# Reading an antibody interface with a DUF7660 protein

The target is a DUF7660 domain-containing protein from Chitinibacteraceae, possibly just one domain of it.

Target sequence: MTTEAQTGSAPVGTLYELLQNVTDATSFLIFAHALQQDHAQRGEHWSAQNIADYLAAALDWADSTHLGKTQGLNDAPPWKRFAMFLYYGRSYP

Starting antibody Fv: VH: EVQLVESGGGLVQPGGSLRLSCAASGFTIDDYAMSWVRQAPGKGLEWVSLISRRRSNTYYADSVKGRFTISRDNSKNTLYLQMNSLRAEDTAVYYCARLPRPGDPDNRNVWGQGTLVTVSS VL: DIQMTQSPSSLSASVGDRVTITCQASQDIGPFLNWYQQKPGKAPKLLIYDATSLDTGVPSRFSGSGSGTDFTFTISSLQPEDIATYYCQQFASAHNTFGQGTKVEIK

The site spans helices and loops, including acidic D53 and D60, aromatic Y16, Y87 and Y88, and the terminal Y92 and P93. Target residues carry no prefix; H: and L: mark the antibody's heavy and light chains, each numbered sequentially.

Every structure and binding outcome here is computed, not measured. Each variant is compared with its parent, the best design so far.

## 1. Both third loops

Can H:N107->S + L:H95->Y matter when neither original residue steadily touches the target?

Prediction: The variant ranks better and becomes the parent. Neither new residue makes steady contact, but the pose shifts: H:R53 pairs with D63 and H:L50 packs against P93. The benefit is presumably indirect.

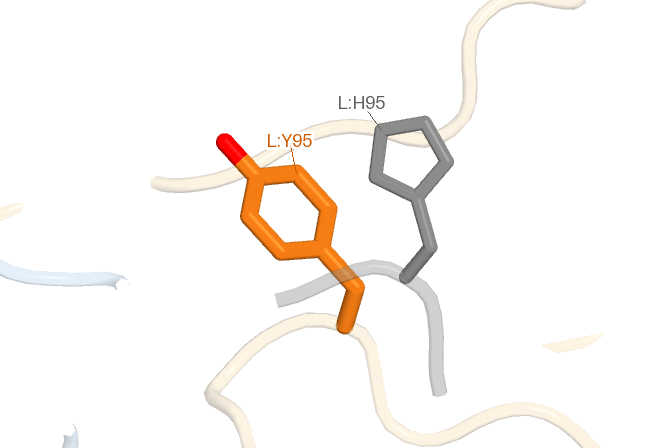
L:H95->Y, with no target residue near enough to draw; close-ups show old side chains gray, new ones orange and target residues blue. Throughout, dashed lines are the polar contacts of just the one model drawn; a bond that most other predictions lack is treated as absent in the text.

## 2. CDR-H3 and CDR-L1

H:G103 grazes T70 and Q71, while L:D28 hydrogen-bonds to the L15 backbone. What follows from H:G103->Y + L:D28->V?

Prediction: Predicted affinity decreases sharply. The tyrosine engages T70 and Q71, but the pose moves and valine merely rests against T14. Losing the polar anchor may contribute.

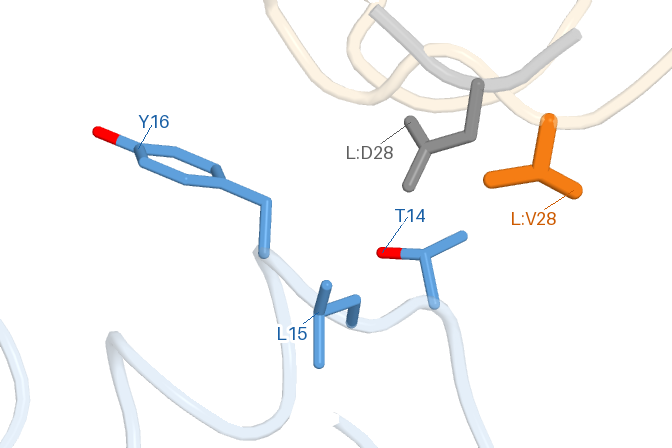
L:D28->V beside T14, L15 and Y16.

## 3. Arginines and a glutamine

H:R53 forms salt bridges with D60 and D63, H:R55 pairs with D60, and L:Q27 brushes R42 and H45. How does H:R53->H + H:R55->N + L:Q27->E fare?

Prediction: It scores below the parent. In a shifted pose, histidine hydrogen-bonds to D60 and asparagine to D53, while glutamate only skims R42. This acidic patch probably prefers charged partners.

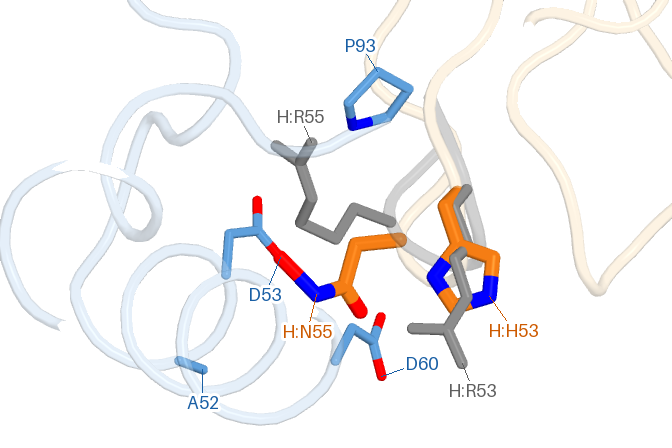
H:R55->N + H:R53->H near D53 and D60, with the old binder overlaid on the new pose.

## 4. CDR-H1 and CDR-H3

H:A33 sits against P93 and H:D104 against T70. What does H:A33->M + H:D104->T do?

Prediction: The pair is predicted to be very damaging. Methionine still meets P93 and threonine hydrogen-bonds to Y92, but H:R53 loses D63 and S64. Extra bulk beside P93 may force the accompanying shift in pose.

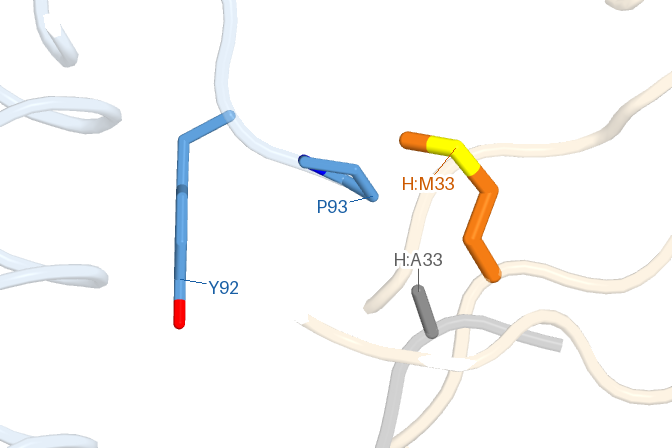
H:A33->M beside Y92 and P93.

## 5. Around the terminal residues

H:S52 grazes P93, H:R101 touches S64, and H:P102 contacts T65, T70, Q71 and Y92. What about H:S52->N + H:R101->K + H:P102->Y?

Prediction: The variant ranks far worse. Tyrosine engages Y88 and Y92, but asparagine loses contact and lysine scarcely touches the target. Proline's rigidity may help shape this loop.

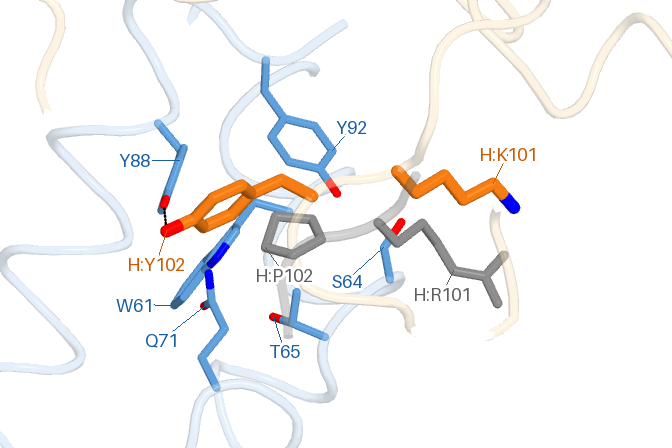
H:P102->Y + H:R101->K near S64, Y88 and Y92.

## 6. Within CDR-H3

H:L99 rests on P93, H:P102 contacts Y92 and the T65–Q71 stretch, and H:G103 brushes T70 and Q71. What happens with H:L99->M + H:P102->S + H:G103->P?

Prediction: Predicted binding is greatly reduced. The new proline meets Q71, but methionine loses P93 and serine only skims Y92. Relocating the proline likely changes the backbone shapes available.

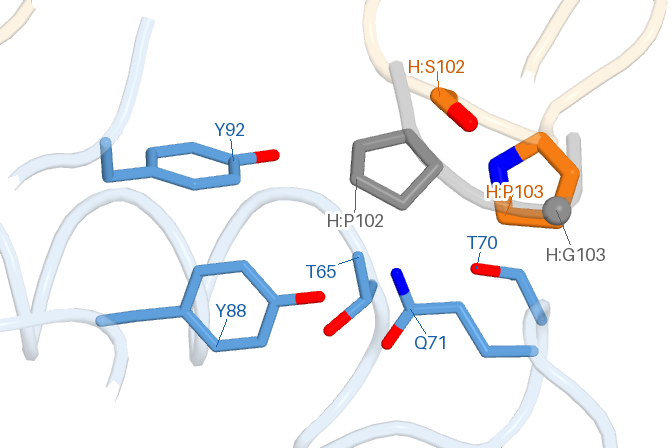
H:P102->S + H:G103->P near T70, Q71 and Y92.

## 7. Within CDR-L1

L:D28 hydrogen-bonds to the L15 backbone and L:G30 grazes Y16. How does L:D28->T + L:G30->K compare?

Prediction: It ranks worse. Both new residues touch Y16 and Y87, yet the pose shifts and H:R53 loses its hold on D60 and D63. Local gains apparently fail to cover distant losses.

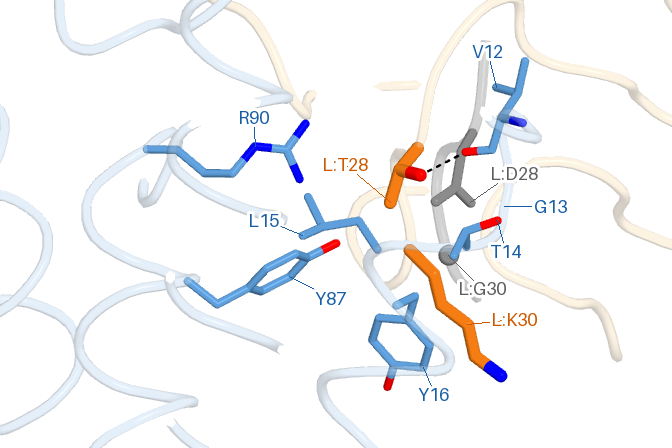
L:D28->T + L:G30->K near L15, Y16, Y87 and R90.

## 8. Across both chains

H:S52 and L:A92 lightly touch P93 and S91, respectively, and L:D28 bonds to the L15 backbone. Where does H:S52->L + L:D28->E + L:A92->D lead?

Prediction: Predicted affinity increases, making this the new parent. Leucine packs against P93, and aspartate pairs with R90. The longer glutamate keeps the L15 bond and reaches R42, despite nearby D38. Matching these arginines plausibly helps, though no substitution is tested alone.

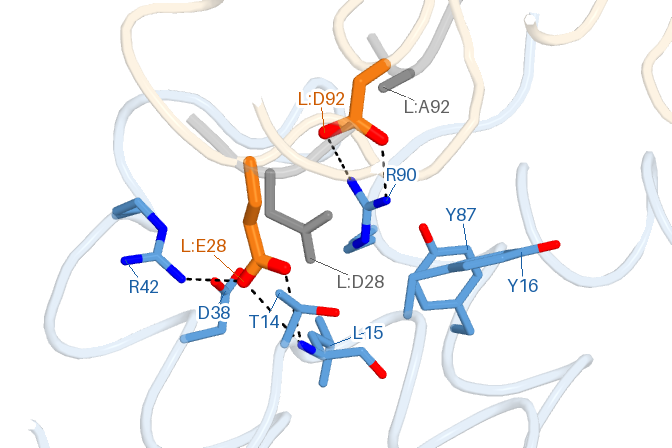
L:D28->E + L:A92->D near L15, D38, R42 and R90.

## 9. Three loops

H:R54 grazes D63, H:Y59 hydrogen-bonds to the S47 backbone, H:D104 skims S64 and T65, and L:D92 pairs with R90. What comes of H:R54->Y + H:Y59->F + H:D104->Y + L:D92->S?

Prediction: The variant scores far below its parent. The new tyrosines pack against A56, A57 and S64, but phenylalanine lacks the hydroxyl for S47 and serine lacks the charge for R90. Those polar losses probably outweigh the packing.

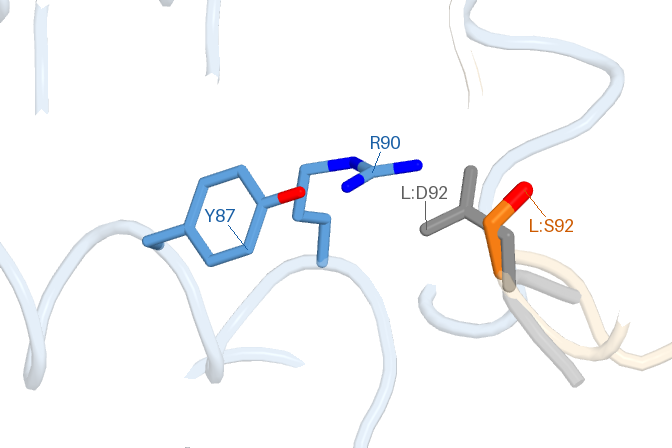
L:D92->S beside Y87 and R90.

## 10. Across the heavy chain

H:A33 and H:L99 touch P93, H:Y59 bonds to S47, and H:P105 rests on T70. What is the effect of H:A33->I + H:Y59->W + H:L99->S + H:P105->V?

Prediction: These substitutions are predicted to be highly damaging. Isoleucine keeps P93, serine loses it, and valine scarcely reaches T70. Tryptophan touches S47 and Q49 without the hydrogen bond, suggesting that a larger ring cannot replace the hydroxyl.

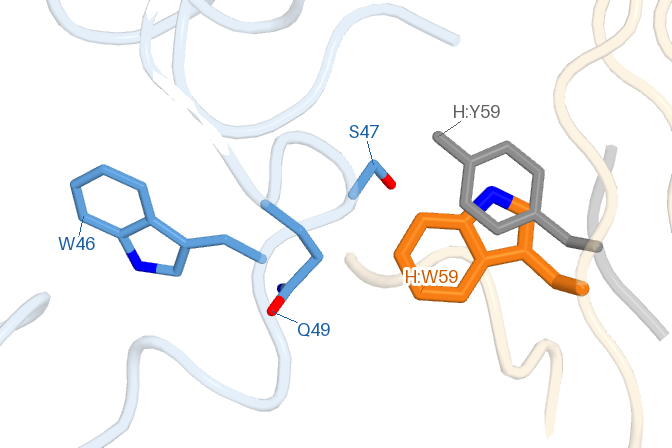
H:Y59->W near W46, S47 and Q49.

## 11. Along CDR-L1

L:E28 engages T14, L15 and R42, while L:G30 and L:P31 touch Y16. What does L:E28->Q + L:G30->I + L:P31->I bring?

Prediction: Predicted binding is much reduced. Both isoleucines pack against Y16, but glutamine loses the R42 salt bridge and L15 bond. Since glutamine resembles glutamate in size, charge may be what matters.

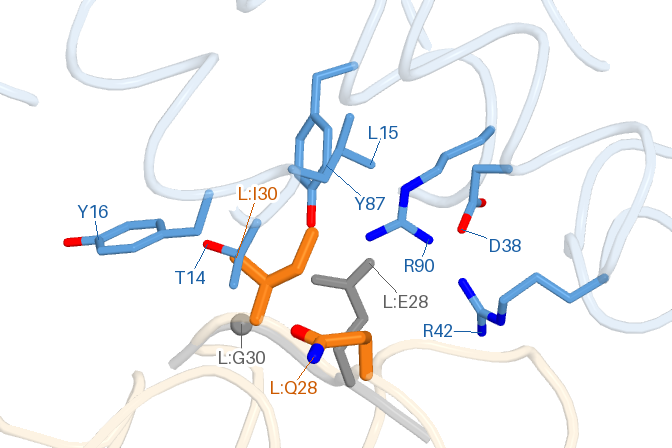
L:E28->Q + L:G30->I near L15, Y16, R42 and Y87.

## 12. Two rings and an acid

H:Y59 bonds to S47, L:E28 to L15 and R42, and L:F32 lies against Y16, Y87 and Y88. How does H:Y59->L + L:E28->I + L:F32->S rank?

Prediction: It ranks much worse. Leucine only packs against S47, isoleucine settles by G13, Y16 and E17, and serine leaves the tyrosines untouched. Lost aromatic packing likely compounds the lost polar bonds.

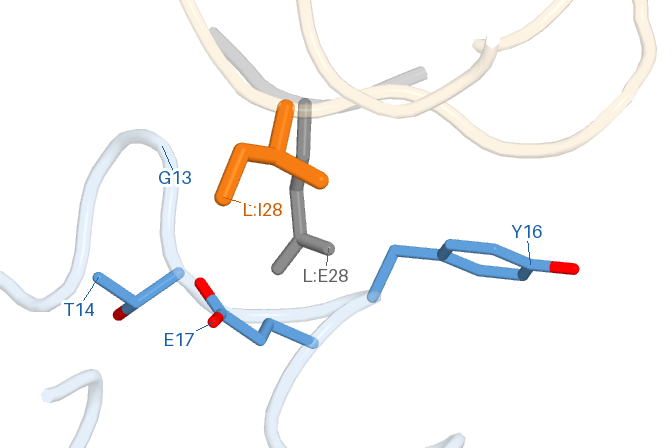
L:E28->I near G13, Y16 and E17, with the old binder overlaid on the new pose.

## 13. Four loops

H:R54 brushes D63, H:P105 touches T70, L:Q27 contacts R42 and H45, and L:D92 pairs with R90. What results from H:R54->K + H:P105->S + L:Q27->R + L:D92->A?

Prediction: Predicted affinity decreases steeply. Lysine and serine make no steady contact, alanine forfeits the salt bridge, and the new arginine sits beside R42. Repulsion there probably adds to the cost.

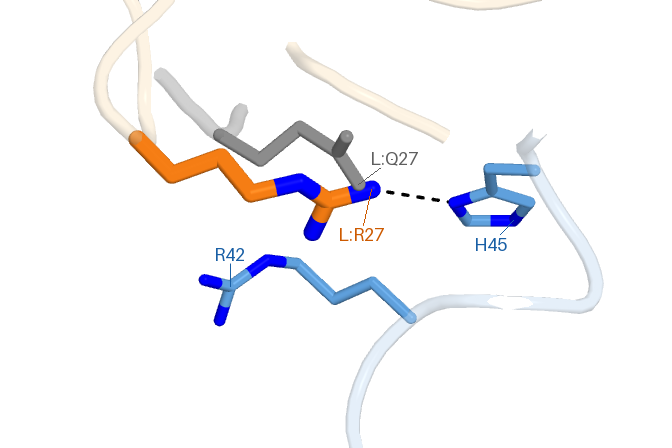
L:Q27->R beside R42 and H45.

## 14. Side-chain size

H:A33 touches P93, H:S56 has no steady partner, L:E28 engages L15 and R42, and L:P31 meets Y16. What about H:A33->G + H:S56->T + L:E28->D + L:P31->I?

Prediction: The variant scores below the parent. Isoleucine keeps Y16, threonine stays clear, and glycine loses P93. Aspartate bonds to the L15 and Y16 backbones but seems too short for R42.

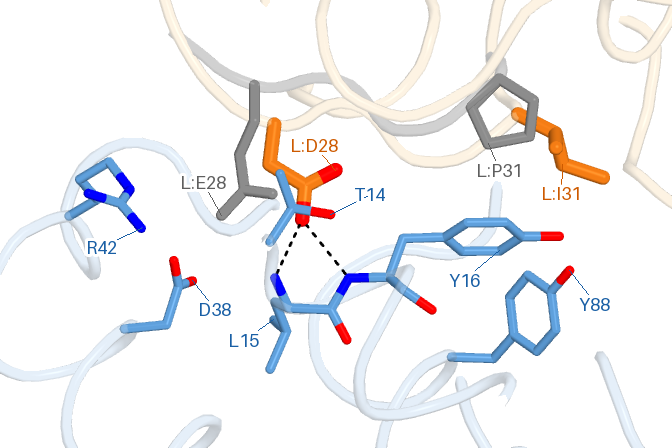
L:E28->D + L:P31->I near L15, Y16 and R42.

## 15. Within CDR-H2

H:R53 contacts D60 and hydrogen-bonds to S64, while H:N57 hydrogen-bonds to D53. What follows from H:R53->L + H:N57->D?

Prediction: Predicted binding is strongly reduced. Leucine still touches D60 but loses the S64 bond, and aspartate faces D53. Like charges probably repel where the amide found a partner.

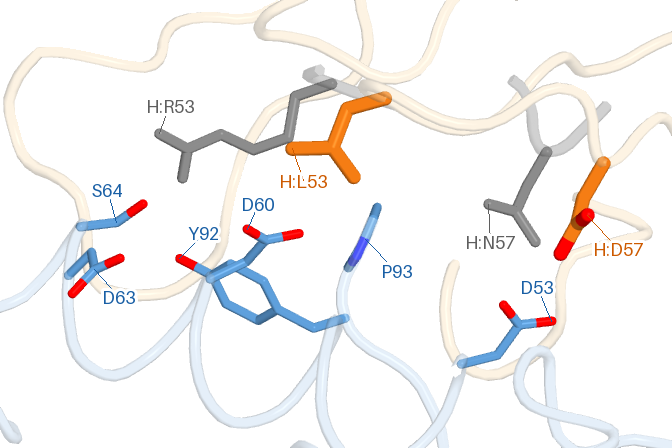
H:R53->L + H:N57->D near D53, D60 and S64.

## 16. Charges on both chains

H:R55 pairs with D60, H:R101 touches S64, L:E28 engages L15 and R42, and L:A94 bonds through its backbone to S47. How does H:R55->T + H:R101->L + L:E28->Y + L:A94->S fare?

Prediction: It ranks far worse. Leucine meets Y92 and P93, and serine bonds to S47, but threonine only grazes D53 and tyrosine only touches T14. The missing salt bridges are a likely cause.

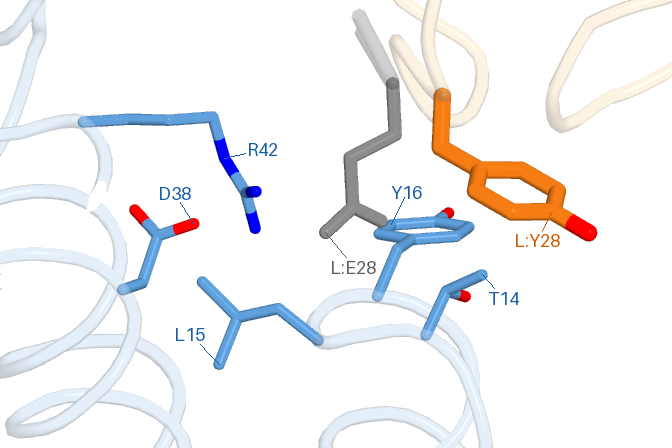
L:E28->Y near T14, L15 and R42.

## 17. CDR-H2 and the light chain

H:L52 packs against P93, whereas L:I29, L:F91 and L:N96 have no steady target contacts. What does H:L52->R + L:I29->V + L:F91->Y + L:N96->H do?

Prediction: The set is predicted to be advantageous and is kept. Arginine only brushes A57, D60 and Y92, and the other new residues make no steady contact. L:D92 takes over the R42 salt bridge from L:E28. These contacts do not clearly explain the gain.

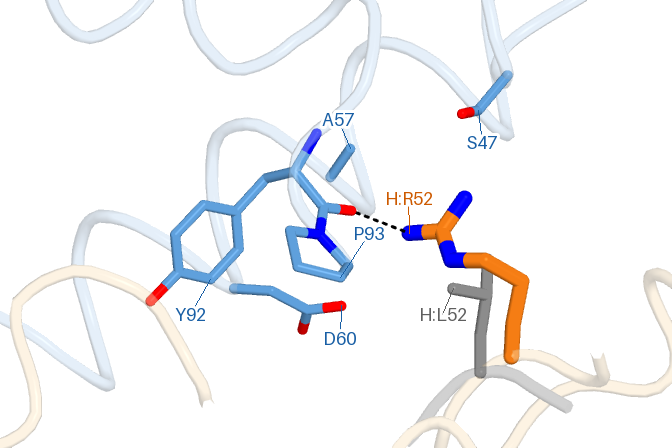
H:L52->R near A57, D60, Y92 and P93.

## What this target wants

Variant 17 is the best overall, carrying forward variants 1 and 8. It ranks far better than the start, with a confidently predicted interface.

Final design: VH: EVQLVESGGGLVQPGGSLRLSCAASGFTIDDYAMSWVRQAPGKGLEWVSLIRRRRSNTYYADSVKGRFTISRDNSKNTLYLQMNSLRAEDTAVYYCARLPRPGDPDSRNVWGQGTLVTVSS VL: DIQMTQSPSSLSASVGDRVTITCQASQEVGPFLNWYQQKPGKAPKLLIYDATSLDTGVPSRFSGSGSGTDFTFTISSLQPEDIATYYCQQYDSAYHTFGQGTKVEIK

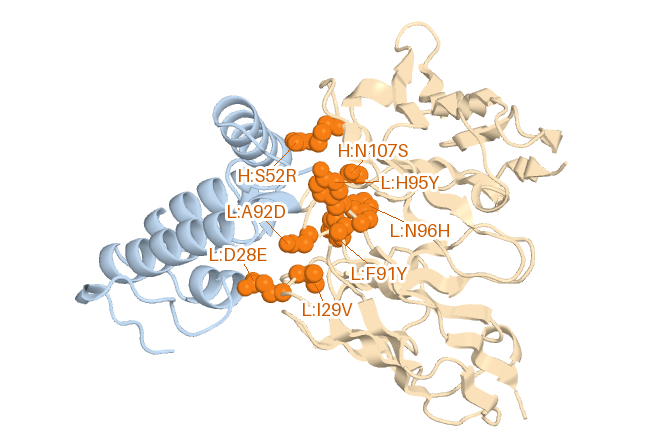
The final complex, with the target pale blue, the binder pale orange and side chains differing from the start as orange spheres.

Because substitutions always come in groups, individual preferences remain inferences. On the heavy chain, the predictions favor arginines at H:53 and H:55 for S64 and D60, a neutral amide at H:57 for D53, and tyrosine at H:59 for the S47 backbone. They also favor small H:A33 against P93, and H:P102 and H:G103 beside Y92 and T70.

On the light chain, they favor glutamate at L:28 for the L15 and Y16 backbones, aspartate at L:92 for R42 and R90, L:P31 against Y16, and aromatic L:F32 against Y87 and Y88. L:S93, L:A94 and L:Y95 complete the interface along H45–S47.

They disfavor an acid facing D53, a positive charge beside R42, and trading polar anchors for hydrophobic bulk.